# Substitutions in a minibinder directed at aldehyde oxidoreductase

Target, aldehyde oxidoreductase: MSTGPGSRSKNLKIDFSLNGKKVSIDTLPEKRLIDVIREDFGLMTTKNACYSGECGSCIVQLEGQPVPACQIPVFTVRAKRIITIEGFMGTEKYLDIINAFNDMKCIPCPFCFTGKIMAVDSLIDNQRSPDTSEIMSLLSDHSCSCTSVTSFINGVKVAYQNREFRGEMLK

Starting binder: PPRPLTRAQVRAIMRNYPDLVRVLRRPGRQRPPRPRDISVDDFAEIIQEDMQDDENAEAWEVFLDFLDENPDLSDDQ

Modelled complex:
């Protein structure tokens, strides 16, 4: 089927995992993932503020890696696993981070909250503690200075300790 | 085989979807370059590898047609 010269514009069926559930959508493959999440699945806490990838409000985890959903055409997530802040906030992994950030007084501002929380989760979800240079690299990738560098570094290290402690209790 | 990528198409993707390289990384490959460090040729190779999956190939064709039909995305802005 063709609708114009050289055109293949048409809806395609895109199957992927969203917050642990298998989902399917029939959509134009160029539709931005952020718009799919908000418009087709009603997940409105994931925000579309800047559309440049800089604000972090649209950050999701794709196969455990933080990516800006506003910069991703939906067809590229076929057969992949997406976790949004809505799905993450209900987990013990979220509590590992938010409790540490409360304790160290480094809760991110509303502009960078989603992006920093999701990136921190990805960073500490390894088998070893992140070093200071890795934490600094994460901080430099987010254009927000709402928290002190020292408090943020401490918060990430405490978040890792919380996650490690929870893992030890399950042994 | 998938149609050849033009350098203009790859540059349009790099400009408008700079984090796409992180989405297209495949398990088992060497560590992909950071988005800001990737060359046009390296990005093209990553896209071409994804296009070899038959389930991806049709979507890539539709998406590349979309890019060609939207010259504002190709403009240097």
């Amino acid at each position: 089927m063709s609708t114009g010269p050289g055109s293949r514009s048409k809806n395609l069926k895109i199957d992927f995992s969203l917050n642990g559930k298998k989902v399917s959508i029939d959509t134009l493959p160029e539709k931005r993932l952020i718009d799919v999440i908000r418009e087709d699945f009603g997940l409105m806490t994931t925000k579309n503020a800047c559309y440049s990838g800089e604000c972090g409000s649209c950050i999701v985890q794709l196969e455990g890696q933080p990516v800006p959903a506003c910069q991703i055409p939906v067809f590229t997530v076929r057969a992949k696993r997406i976790i949004t802040i809505e799905g993450f906030m209900g987990t013990e992994k979220y509590l590992d981070i938010i409790n540490a950030f409360n304790d160290m007084k480094c809760i991110p501002c509303p502009f960078c909250f989603t992006g920093k929380i999701m990136a921190v989760d990805s960073l500490i979800d390894n088998q070893r503690s992140p070093d200071t240079s890795e934490i600094m690299s994460l901080l430099s990738d987010h254009s927000c200075s709402c928290t002190s560098v020292t408090s943020f570094i401490n918060g990430v290290k405490v978040a890792y300790q919380n996650r490690e402690f929870r893992g030890e209790m399950l042994k | 085989p998938p149609r050849p990528l033009t350098r203009a198409q790859v540059r349009a993707i790099m400009r408008n979807y700079p984090d796409l390289v992180r989405v297209l990384r495949r398990p088992g490959r060497q560590r992909p370059p950071r988005p800001r460090d990737i060359s046009v040729d390296d990005f093209a190779e990553i896209i071409q590898e994804d296009m070899q999956d038959d389930e991806n190939a049709e979507a890539w064709e539709v998406f590349l047609d979309f890019l060609d039909e939207n010259p504002d995305l190709s403009d240097d802005q």

All structures and outcomes described here were predicted by computation rather than measured.

## Y17I, F66W and E69Y

The first mutant altered binder Y17, F66 and E69, which lay against target P73, E30 and S7, respectively. It was predicted to bind less tightly than the starting binder, which remained the working design. The pose shifted: I17 still met target P73, W66 touched target S9 and hydrogen-bonded to E30, and Y69 reached target G6. Isoleucine may have covered the proline less well than an aromatic ring, though the contacts gave no clear explanation.

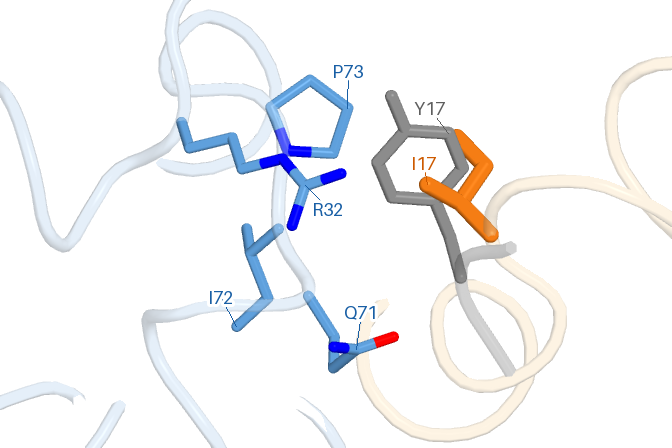
Y17I, with the old side chain in gray, the new one in orange, and target R32, Q71, I72 and P73 in blue. Dashes in these pictures mark polar contacts in a single prediction; some don't hold up in repeat predictions, and the text doesn't count them.

## R22N, R25L and S74A

Binder R22, in helix 2, grazed target P66, V67 and P68, while binder R25 and S74 had no lasting partner. The three substitutions neither helped nor hurt predicted binding appreciably and were not kept. N22 only brushed target V67, and the other two stayed clear, so there was probably little to gain or lose.

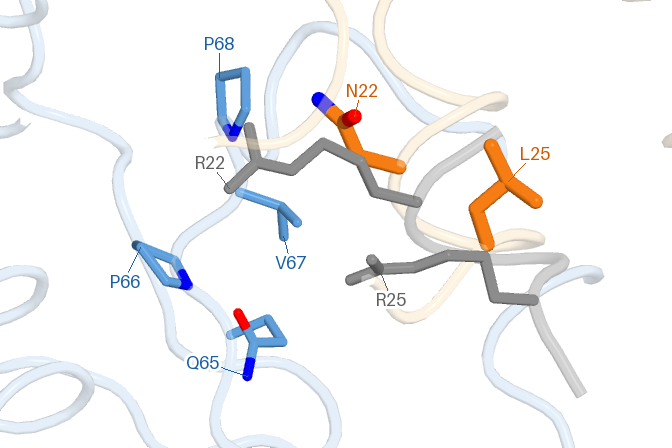
R22N and R25L, shown with target Q65, P66, V67 and P68.

## D19Q, G28A and E49D

Of these binder positions, only D19 in helix 2 engaged the target, at P68. Under the three substitutions, predicted affinity went up, and the mutant became the working design. Q19 kept target P68 and added Q71, whereas binder A28 and D49 made no consistent contact. The longer, neutral glutamine was the likeliest contributor, although it was not tested alone.

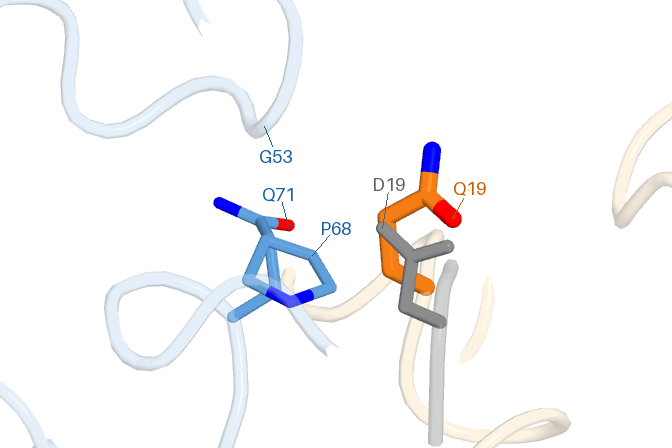
D19Q, shown with target G53, P68 and Q71.

## R22A, V23W and R31K

Binder R22 now hydrogen-bonded to the backbone of target P66. V23 rested on target L62 and I72, its backbone bonded to target K80, and binder R31 was unengaged. In this binder, the substitutions sharply reduced modelled binding and were discarded. No reliable complex emerged, perhaps because tryptophan was too large for the hydrophobic patch occupied by valine.

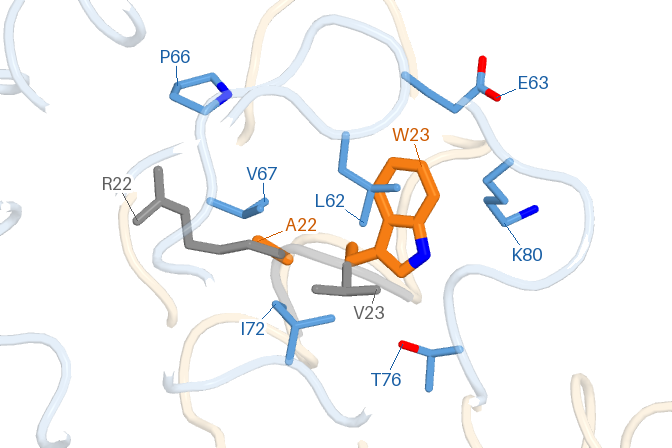
V23W and R22A, shown with target residues including L62, P66, I72 and K80.

## R22K, D53N and F63Y

Along with R22, this mutant changed binder D53, salt-bridged to target R78, and F63, which lay in helix 4 against target E30, P73 and F75. It was expected to bind far less tightly than the working design and was dropped. Its placement was uncertain, but burying a hydroxyl at position 63 or removing the charge at 53 could have been costly.

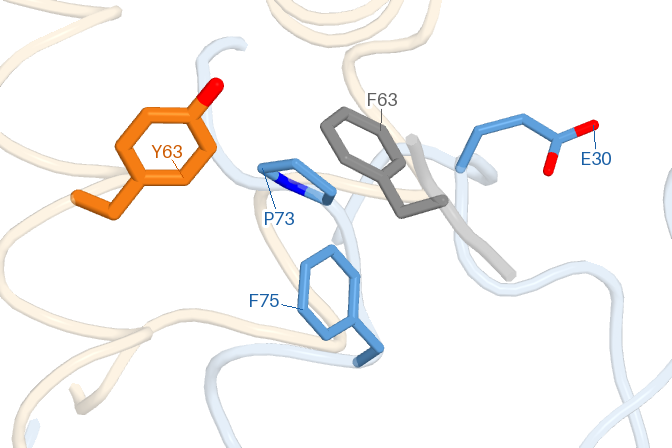
F63Y, overlaid on the earlier pose beside target E30, P73 and F75.

## A28Y, D53Y and F66Y

Tyrosine replaced binder A28, which had no regular partner, D53, paired with target R78, and F66, next to target E30. The combination badly hurt predicted binding and was rejected. New contacts could not be assigned. As in the preceding mutant, an acid was lost and an interface phenylalanine gained a hydroxyl, so the two explanations remained entangled.

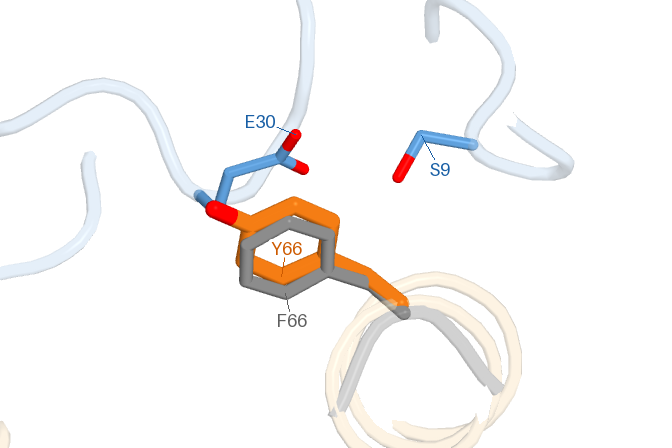
F66Y, overlaid on the earlier pose beside target S9 and E30.

## R26I, P27S and A59D

Binder R26 and P27 in helix 2 lacked stable contacts, while A59 in helix 4 touched target F75. Under these substitutions, computed affinity rose, and all three were carried forward.

D59 retained target F75, reached L12 and formed a salt bridge with R78. I26 settled against target Q65, and S27 skimmed target L62 and K80. As the pose shifted, binder Y17 gained a hydrogen bond to the backbone of target E30, and F63 met target P29. Binder V23 lost its bond to target K80, and E55 its hold on target R78. An acid near that arginine and added nonpolar surface on helix 2 plausibly outweighed these losses.

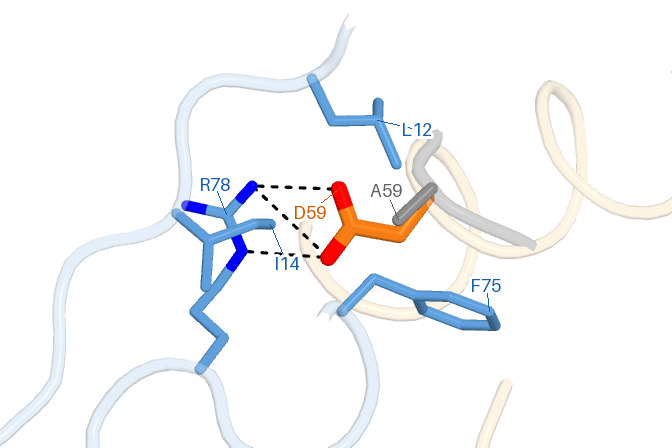
A59D, shown with target L12, I14, F75 and R78.

## P18L and F63V

Binder P18 sat against target Q71, and F63 against target P29, E30 and F75. Replacing both greatly reduced predicted binding, so the working design stood. The mutant could not be placed with confidence. Valine probably could not span the surface covered by the ring, and proline may have helped shape the start of helix 2.

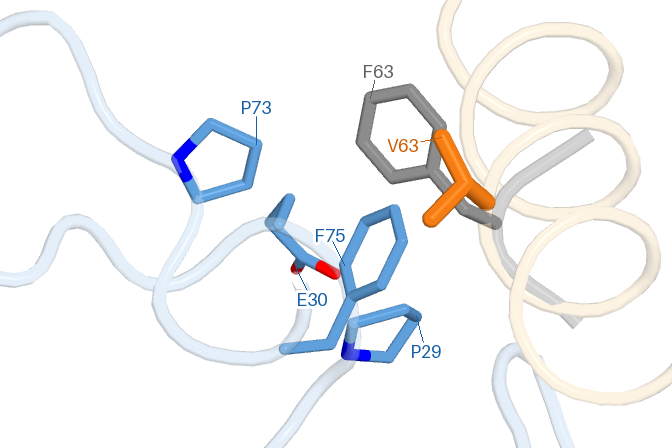
F63V, overlaid on the earlier pose beside target P29, E30, P73 and F75.

## R22F, S27W and V62W

Large aromatics replaced binder R22, bonded to the target P66 backbone, S27, at the edge of target L62 and K80, and V62, nestled among target K10, L12 and P29. The mutant was predicted to bind far more weakly and was set aside. With no dependable pose to inspect, crowding and loss of the arginine's hydrogen bond were only possible causes.

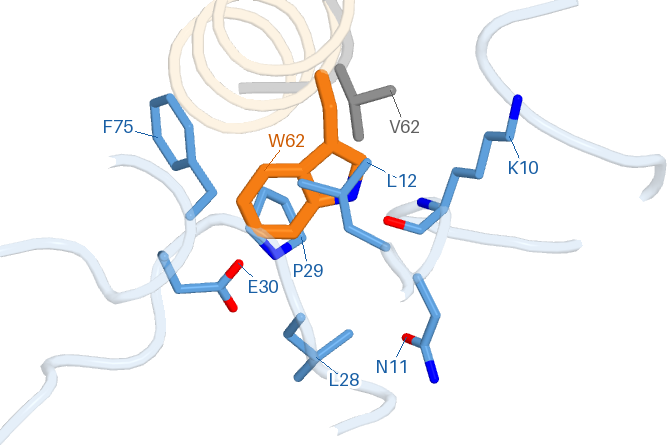
V62W, overlaid on the earlier pose beside target residues including K10, L12 and P29.

## P18Q, E55W and F63T

Binder P18 contacted target Q71, E55 only just reached target R78, and F63 covered target P29, E30 and F75. These substitutions severely hurt modelled binding and were not adopted. The binding mode was unresolved. A small, polar threonine seemed a poor substitute for the phenyl ring, although the proline had again been removed with it.

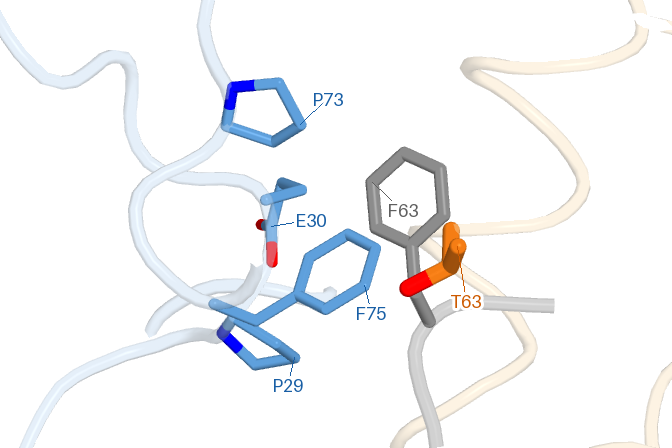
F63T, shown with target P29, E30, P73 and F75.

## V23M and W60I

Binder V23 fitted against target L62, V67 and I72, and W60 leaned on target F75. Under this pair of substitutions, predicted affinity fell steeply, and neither was retained. No convincing arrangement was found even though both positions stayed hydrophobic, suggesting that shape mattered at one or both.

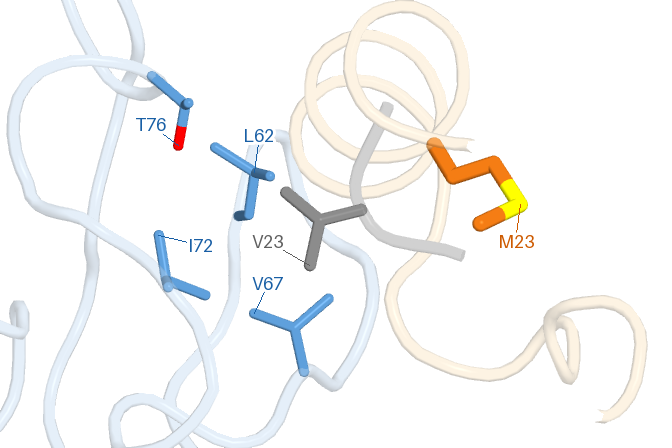
V23M, overlaid on the earlier pose beside target L62, V67, I72 and T76.

## N16Q, V62A and F66Y

Binder N16 bonded through its backbone to target R32, V62 touched target K10, L12 and P29, and F66 lay over target P29 and E30. The substitutions strongly reduced computed binding and were abandoned. The pose was again uncertain. Alanine may have underfilled a site that tryptophan overfilled, but F66Y had also appeared in an earlier large loss.

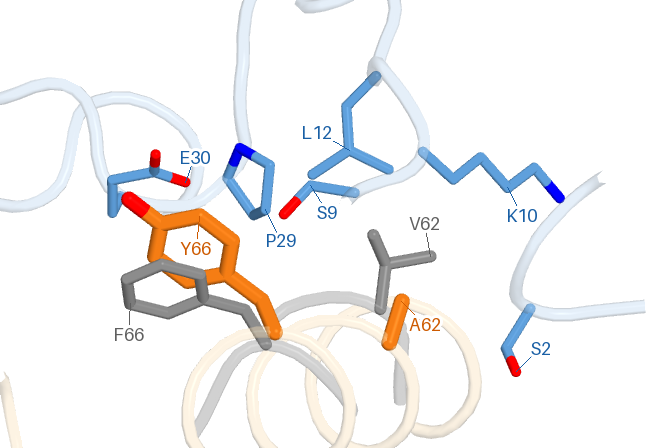
F66Y and V62A, overlaid on the earlier pose beside target residues including K10, L12, P29 and E30.

## P18F and F66I

This mutant exchanged binder P18, beside target Q71, and F66, beside target P29 and E30. It was expected to bind much less tightly, leaving the working design unchanged. No trustworthy contacts were obtained. Either proline's backbone constraint or the flat ring at position 66 may have been needed.

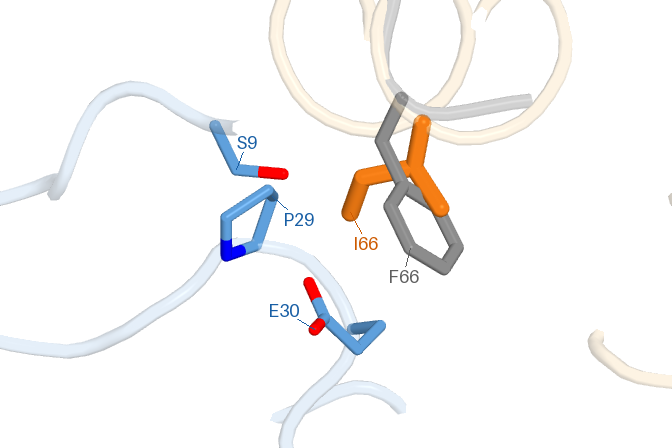
F66I, overlaid on the earlier pose beside target S9, P29 and E30.

## L20T, I26S and D59I

Binder L20 rested on target P73 and T76, and I26 on target Q65, while D59 touched target L12 and F75 and paired with R78. Changing all three greatly hurt predicted binding, and the mutant was discarded. It had no well-defined pose. Earlier designs had managed without the contacts of I26 and D59, so a poor fit of branched isoleucine at 59 may have compounded their removal.

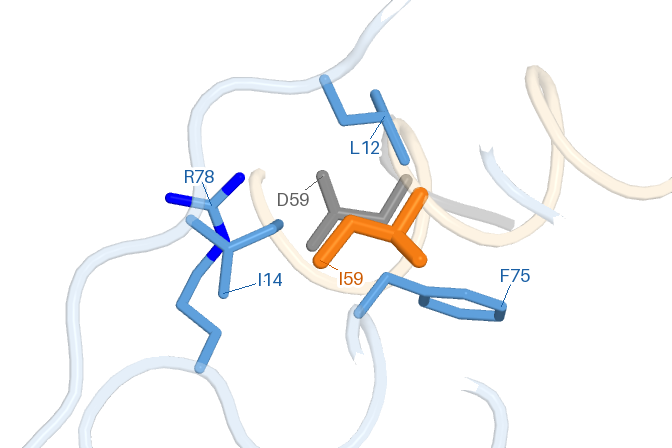
D59I, overlaid on the earlier pose beside target L12, I14, F75 and R78.

## L20T and R31K

Threonine again replaced binder L20, the neighbour of target P73 and T76, this time with lysine at the unengaged loop position 31. Under this pair, modelled affinity went up, and the mutant became the working design.

T20 only lightly touched target Q71, I72, P73 and T76, and K31 found no steady partner. Nearby, binder Q19 traded a hydrogen bond to the target G53 backbone for a backbone-to-backbone bond with target Q71. V23 exchanged target V67 for T76, and I26 gained target E63. The smaller residue may have let helix 2 seat more favorably. The result also pointed to I26S or D59I as the likelier source of the preceding loss.

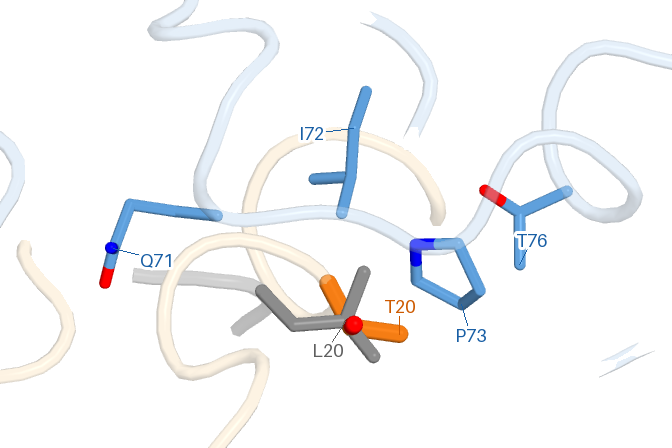
L20T, shown with target Q71, I72, P73 and T76.

## N56Y and E69D

By this stage, neither binder N56 nor E69, both in helix 4, held a persistent contact. Substituting them did not noticeably alter predicted binding, and the working design was kept. Y56 lay against target R78 and hydrogen-bonded to K80, while D69 met target G6. Why these added contacts brought no benefit was unclear.

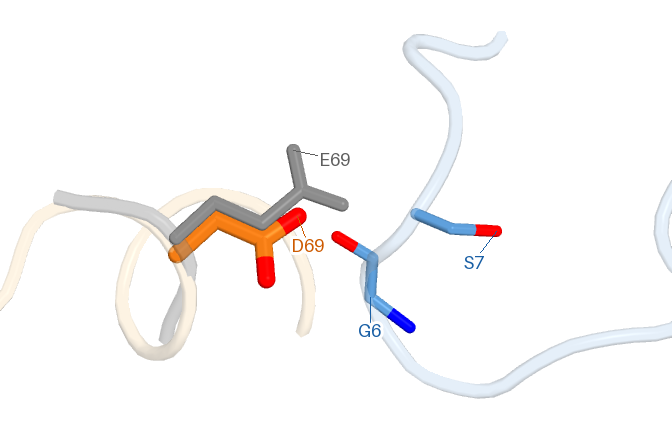
E69D, shown with target G6 and S7.

## N16E, E55Q and W60E

Binder N16 made its backbone bond to target R32, E55 had regained its salt bridge with target R78, and W60 contacted target F75. The mutant was predicted to bind far less tightly and was rejected. It could not be positioned reliably. Putting a charge against the target's phenyl ring seemed the likeliest cause, since an earlier mutant had improved despite losing the E55 bridge.

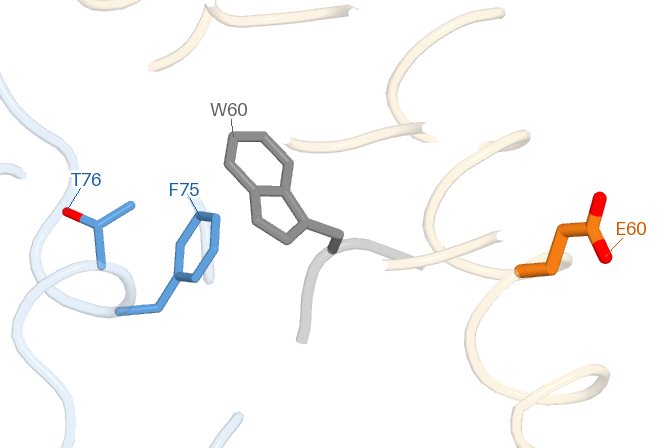
W60E, overlaid on the earlier pose beside target F75 and T76.

## D19Q, L20T, I26 and their companions in the final design

The best design carried D19Q, L20T, R26I, P27S, G28A, R31K, E49D and A59D. It had a confidently modelled interface and was predicted to bind far better than the starting binder.

Final sequence: PPRPLTRAQVRAIMRNYPQTVRVLRISARQKPPRPRDISVDDFAEIIQDDMQDDENAEDWEVFLDFLDENPDLSDDQ

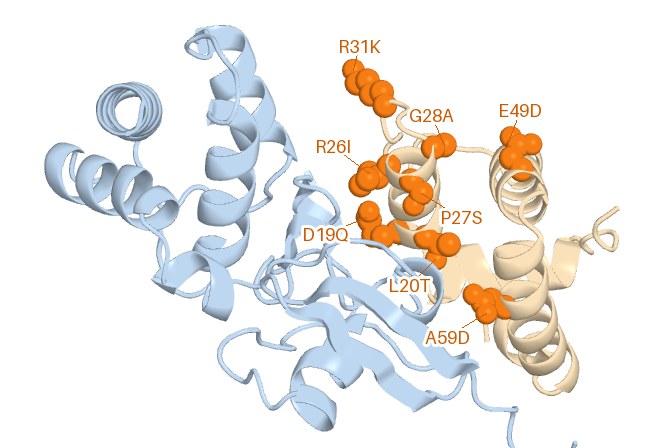
The whole final complex, with the target in pale blue, the binder in pale orange, and side chains that differ from the start as orange spheres.

The predictions favored a binder that gripped this target with two helices. Leading into helix 2, binder Y17 covered target Q71 to P73 and bonded to the E30 backbone, while P18 and a neutral Q19 met target Q71. Along that helix, the preferred residues were a small threonine at 20, an arginine at 22 to reach the target P66 backbone, and branched aliphatics at 23 and 26 around target L62.

On helix 4, the predictions favored acids at 55 and 59 facing target R78, valine at 62 against target L12 and P29, and aromatic W60, F63 and F66 across the target surface from F75 to E30. They disfavored mutants that enlarged binder V23, resized V62, replaced P18 or altered those aromatics, even by a hydroxyl. Because substitutions always came in groups, each of these preferences remained an inference.